# Editing a nanobody against a thioredoxin-like protein

The target is a thioredoxin-like fold domain-containing protein from Alphaproteobacteria.

Target sequence: MRAIRLLAVLAIASTSLAAAPAPKKAATRAAAPANWNALVARTPSGTHLLGNPNAKVRLGEYVSYTCSHCAEFHIASEAALRLKYVQSGAVSVEINHVLRDPVDATIAQLVNCGPPSKFLINHSMFLRSQSKWIQGIARSTPAQRNRWYTGDRAMRMRAVASDFHFYDMMATRGYDRMTLDKCISDNALAERLAAISAASDKLGVDHTPSFTLNGQLLVGTNGWDLLEPQIAARL

Starting nanobody, numbered sequentially along the chain: QLQLVESGGGLVQAGGSMRLSCAASRNIHFYPLGWHRQAPGKQRELVAKIWFGVTDYADSVKGRFTISRDNTKNTVYLQMNSLKVEDTAVYYCAAFLGVLMKVYWGQGTQVTVSS

Here is the predicted structure of the unmutated complex.
Amino acid sequence: MRAIRLLAVLAIASTSLAAAPAPKKAATRAAAPANWNALVARTPSGTHLLGNPNAKVRLGEYVSYTCSHCAEFHIASEAALRLKYVQSGAVSVEINHVLRDPVDATIAQLVNCGPPSKFLINHSMFLRSQSKWIQGIARSTPAQRNRWYTGDRAMRMRAVASDFHFYDMMATRGYDRMTLDKCISDNALAERLAAISAASDKLGVDHTPSFTLNGQLLVGTNGWDLLEPQIAARL
Amino acid sequence: QLQLVESGGGLVQAGGSMRLSCAASRNIHFYPLGWHRQAPGKQRELVAKIWFGVTDYADSVKGRFTISRDNTKNTVYLQMNSLKVEDTAVYYCAAFLGVLMKVYWGQGTQVTVSS
């Protein structure tokens, strides 16, 4: 009689434990942020995606730091693009570098230094201050220009960063010289940036700024006033 | 893709003048642009560079050659004055792009300076 009671109690307990919980959900992408402006991801190719990765409208920006129209576009578009379109999750923005010259390439290397969350602040700083640092080209000496075009890549980029005072600019973002020189020396980063720029050529990007919407290159769209209606039409 | 096409080469007497042109297939005014030359049996050498209106020249051509560009025509020029027999070469237009400074070349145009 004792063995039968013990088996019956264990069978009831085993039946209670057989009620399995619902399947676990993946947690990594389940929570939508209250503000999609806080989400910046580095993609596998090394570009940066701002906002909802599942946005209905996916804006690709193709930009150069030494392009005056890219600075003008950034200043005209940033507040509206972030607050009207990205924040709600309706639009995502992917930044694609188009690298044209040694100064452009050096800035791209520097703004990619550190975690993905630092990228947009670094990126914006260079575009918003372009009118100030770009003057370093006109004021350059033959010796400075020779250093920008000769020697290995890291030597050229350190020369540019020094001659344009980019070390001081990046220090305002919390970077020290040693951290920046490690980023400059990163050959894998430089090769990813070169590949990003080469991919824009293959897409048919022949001017900056250029734009894609949902992977389609926009013809004749060179600024915010022409871009915004096309974003809105696809929402 | 960027394509560069040179024109304006040919035969000229020593002391003469010649203007080379390089037409680009797309907007080039943001790129560093240059002219290089290769004489028979010699290595290709830089002649002139222009970037944002800043110019650099090889010592052998300073004061005789002038690089310029017209952004509205996507064209870069090399004005060559006081030509010498030593200036005889194939002249190449070049554009410098990207992190690795990839060089895009034109097909070249022959310049022959006769004494």

All structures and binding effects here are computed predictions, not experimental findings.

## The CDR3 and CDR2 loops

What happens to binding when the starting binder, the first template, carries valine 99 to alanine?

Result: Binding probably improves, and this design becomes the template. The CDR3 residue keeps target Ala194 but trades Ala105 and Ala190 for Leu99 and Leu193, while binder Phe96 gains target Tyr149. A smaller side chain may let the loop settle more comfortably.

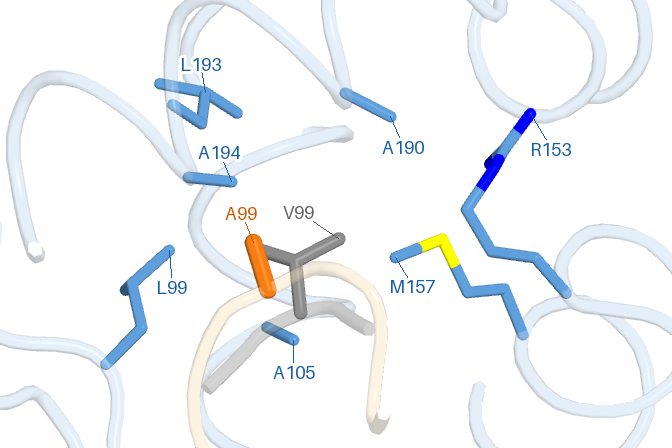
Valine 99 (gray) to alanine (orange), with target residues including Leu99, Leu193 and Ala194 (blue). These views use one predicted model apiece and draw its polar contacts as dashes; the text goes by what most predictions agree on, which may be fewer bonds.

Is phenylalanine 52 to histidine, with methionine 101 to isoleucine, expected to enhance or reduce affinity?

Result: It is expected to reduce affinity, so the template stays. Binder residue 52 keeps target Ile137 but loses Thr66, and residue 101 leaves target Pro102 and Arg156 for Ala190 and Ala194. Either histidine's polarity or isoleucine's branching could be responsible.

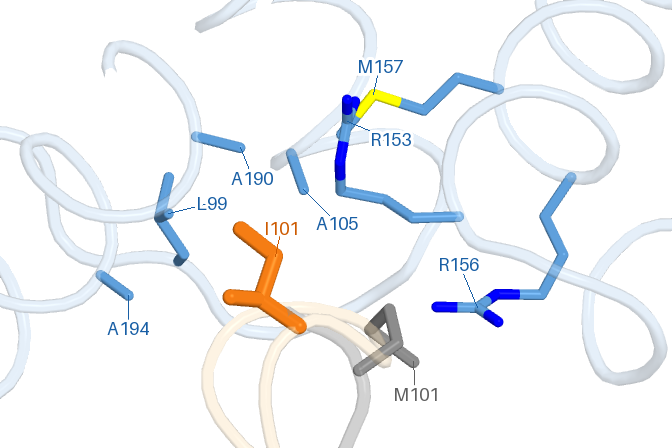
Methionine 101 to isoleucine, with target Arg156, Ala190 and Ala194.

Which direction does affinity move with phenylalanine 52 to tyrosine?

Result: Predicted affinity moves downward, and the edit is dropped. The ring still meets target Ile137, while a backbone hydrogen bond replaces its packing against target Thr66. That bond may not repay the cost of taking the hydroxyl out of water.

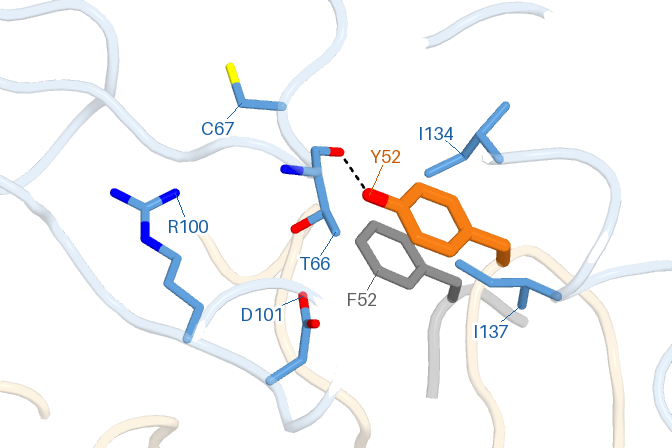
Phenylalanine 52 to tyrosine, with target Thr66 and Ile137.

How is binding affected by phenylalanine 52 to methionine, with leucine 97 to asparagine?

Result: Positively, the prediction says, and both edits enter the template. Binder Met52 leaves target Thr66 and lies against Ile134 as well as Ile137, plausible partners for a flexible, nonpolar chain. Where leucine had no steady contact, binder Asn97 touches target Arg100 and hydrogen-bonds to the target's Leu99 backbone. Neither edit can be credited alone.

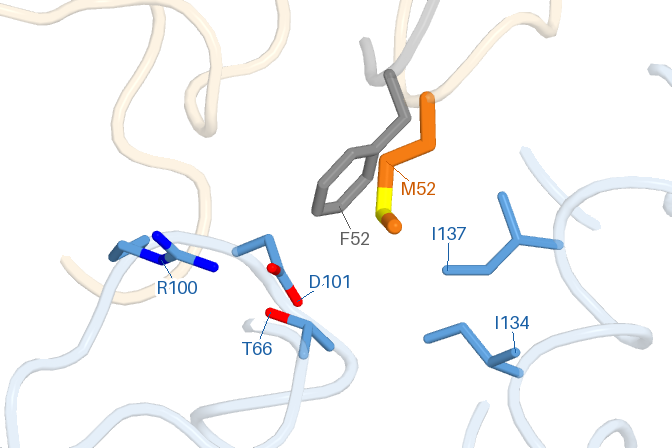
Phenylalanine 52 to methionine, with target Thr66, Ile134 and Ile137.

## Around the target's Leu99 and Arg100

Does binding get worse or better with phenylalanine 30 to glutamate and alanine 99 to valine?

Result: Worse, most likely, and neither edit is kept. In CDR1, Glu30 preserves phenylalanine's contact with target Arg100 and adds a salt bridge. Binder Val99, however, exchanges target Arg100 and Asp101 for Ala105 and Ala194. A new charge pair does not guarantee a net gain.

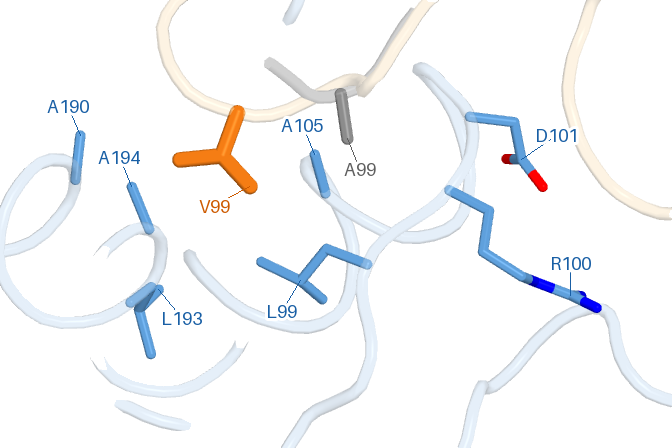
Alanine 99 to valine, with target Arg100, Asp101, Ala105 and Ala194.

Would a design with only alanine 99 to valine bind better or worse than the template?

Result: Worse; predicted binding drops, so alanine stays. Valine gains target Ala105 but loses Arg100 and Asp101. Binder Asn97 and Gly98 also lose hydrogen bonds to the target backbone, suggesting that the extra bulk displaces the loop.

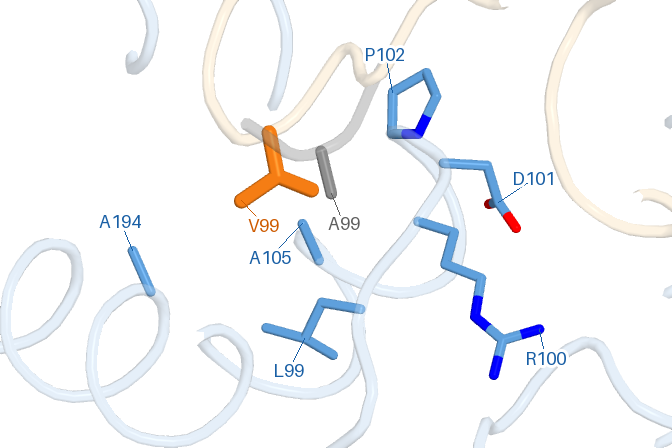
Alanine 99 to valine, with target Leu99, Arg100 and Ala105.

What happens to binding when the binder carries asparagine 97 to alanine and glycine 98 to leucine?

Result: Binding probably deteriorates, leaving the template unchanged. Binder Ala97 loses asparagine's contacts with target Leu99 and Arg100. Binder Leu98 reaches target Tyr149 but lacks glycine's backbone hydrogen bond with Arg100. Losing the amide, glycine's flexibility, or both may unsettle the loop.

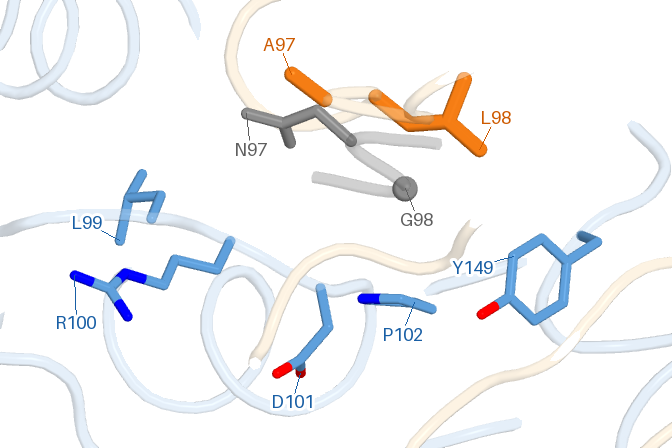
Asparagine 97 to alanine and glycine 98 to leucine, with target Leu99, Arg100 and Tyr149.

## The target's helices

Is methionine 101 to tyrosine expected to enhance or reduce affinity?

Result: A reduction is expected, and methionine stays. Both side chains rest against target Arg156, so that contact does not explain the difference. Binder Ala99 loses target Arg100 and Asp101, perhaps because the rigid ring shifts CDR3.

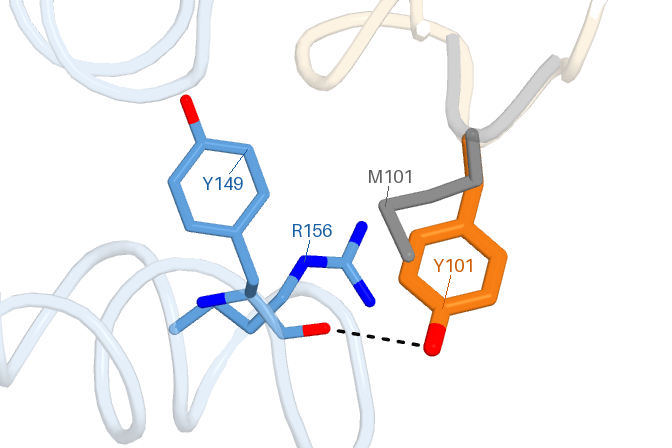
Methionine 101 to tyrosine, with target Tyr149 and Arg156.

Which way does affinity move with threonine 55 to leucine and leucine 100 to isoleucine?

Result: Downward, as modelled, so both edits are dropped. Binder residue 55 loses a glancing contact with target Arg145, residue 100 meets target Ala194 either way, and binder Ala99 loses target Asp101. These small shifts offer no clear cause.

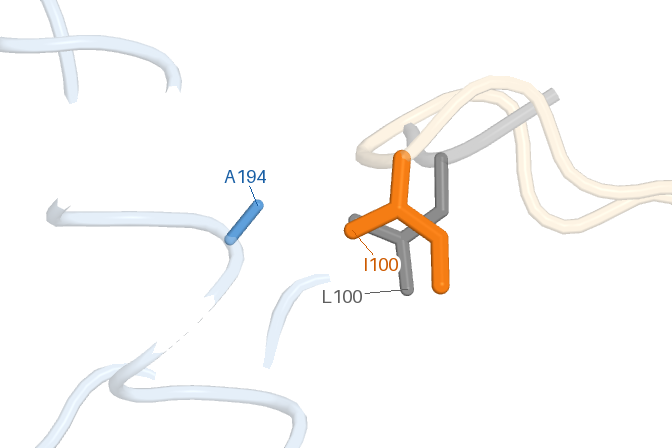
Leucine 100 to isoleucine, with target Ala194.

How is binding affected by tryptophan 51 to valine?

Result: Very negatively, by prediction, and tryptophan stays. Its broad ring spans target Asp101, Val103, Ile137 and Trp148, whereas valine reaches only Tyr149. Binder Met52 and Val54 also lose target Ile134 and Ile137, respectively, suggesting that the ring supports the surrounding CDR2 packing.

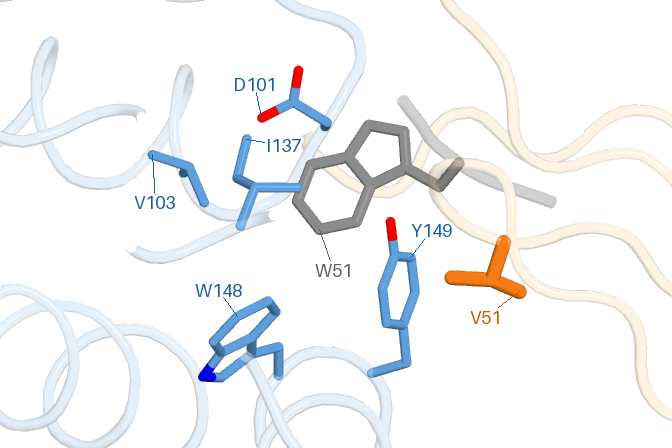
Tryptophan 51 to valine, with target Asp101, Val103, Ile137, Trp148 and Tyr149.

## The far end of CDR3

Does binding get worse or better on editing the binder's valine 103 to tryptophan?

Result: Far better, most likely, and this design becomes the template. Valine has no steady target contact, but tryptophan reaches target Tyr149, as binder Lys49 now does. Aromatic packing apparently outweighs both the loss of binder Asn97's contacts and Lys49's approach to the like-charged target Arg145.

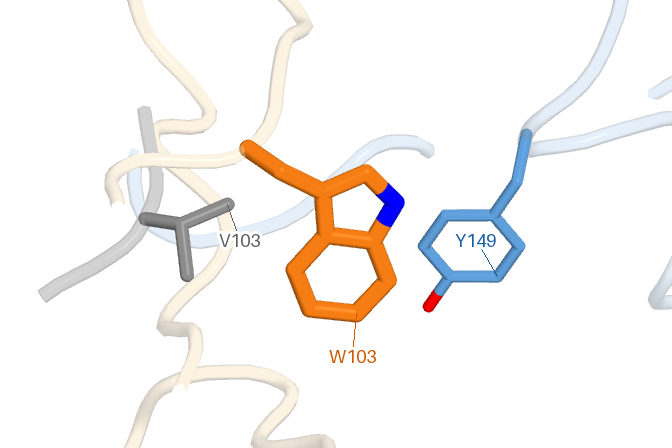
Valine 103 to tryptophan, with target Tyr149.

Would a design with tryptophan 103 to leucine bind better or worse than the template?

Result: Far worse; predicted binding drops sharply, so tryptophan stays. Binder residues 103 and 32 both lose target Tyr149, although binder Asn97 regains its hydrogen bond. Leucine, like valine, is nonpolar but seems to lack the necessary reach and flat surface.

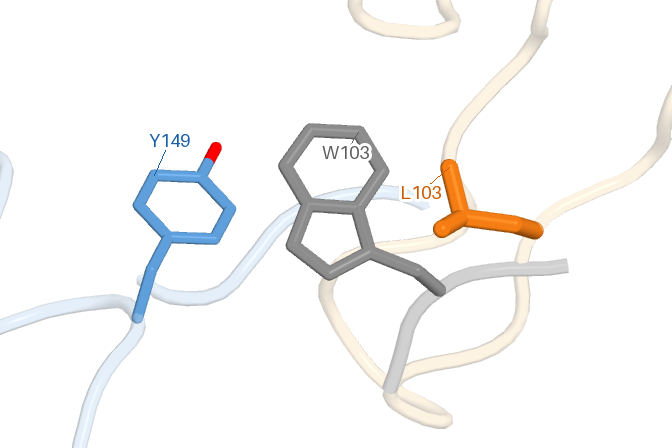
Tryptophan 103 to leucine, with target Tyr149.

What happens to binding when the binder carries lysine 102 to glutamate?

Result: Binding probably stays about level, and the template keeps lysine. Lysine has no steady target contact, and glutamate only grazes target Arg156, perhaps too lightly for their opposite charges to matter. Binder Arg26 also loses its hydrogen bond to the backbone of target Val205.

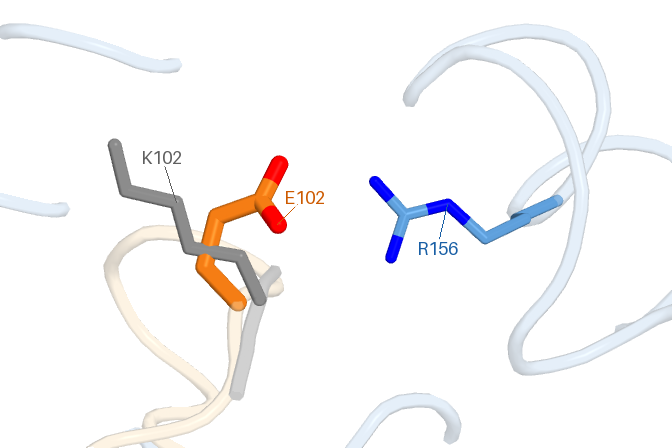
Lysine 102 to glutamate, with target Arg156.

Is alanine 99 to tryptophan, with methionine 101 to aspartate, expected to enhance or reduce affinity?

Result: It is expected to reduce affinity greatly, and neither edit is kept. Binder Trp99 adds target Ser197 to alanine's contacts. Binder Asp101 forms a salt bridge with target Arg156 but gives up methionine's backbone hydrogen bond to it and its packing against target Pro102, Arg156 and Met157. Crowding at 99, lost packing at 101, or both could explain this.

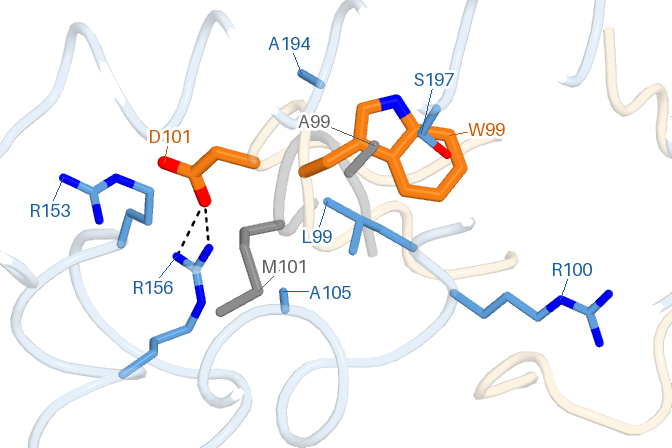
Alanine 99 to tryptophan and methionine 101 to aspartate, with target Leu99, Arg156 and Ser197.

## The whole interface

The best design combines phenylalanine 52 to methionine, leucine 97 to asparagine, valine 99 to alanine and valine 103 to tryptophan. It is predicted to bind far better than the start, with a confidently modelled interface.

Final sequence: QLQLVESGGGLVQAGGSMRLSCAASRNIHFYPLGWHRQAPGKQRELVAKIWMGVTDYADSVKGRFTISRDNTKNTVYLQMNSLKVEDTAVYYCAAFNGALMKWYWGQGTQVTVSS

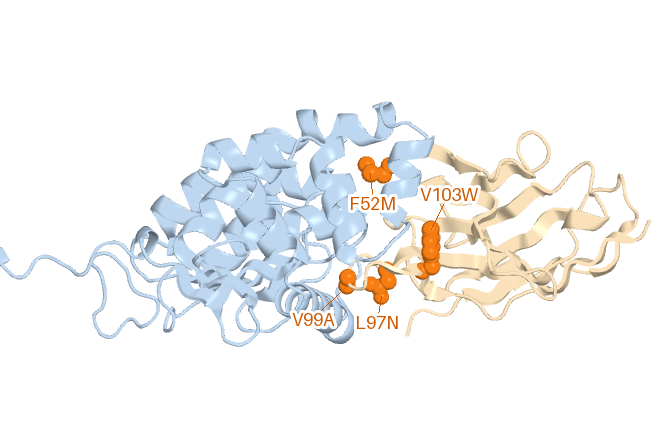
The final complex, with the target pale blue, the binder pale orange and the edited side chains as orange spheres.

The predictions favor tryptophan at binder positions 51 and 103, the first against target Asp101, Val103 and Ile137, the second against target Tyr149. They also favor a small alanine at binder position 99 and a flexible methionine at 101. Binder Met52 and Asn97 are supported only as a pair, and Asn97 ends without a steady contact. Salt bridges from binder Arg26 and Asp56 to target Asp201 and Arg145 persist, though no edit tests them.

The predictions argue against shrinking either tryptophan, enlarging Ala99, or placing tyrosine at 52 or 101. Overall, they favor preserving well-fitted packing over trading it for a new hydrogen bond or salt bridge.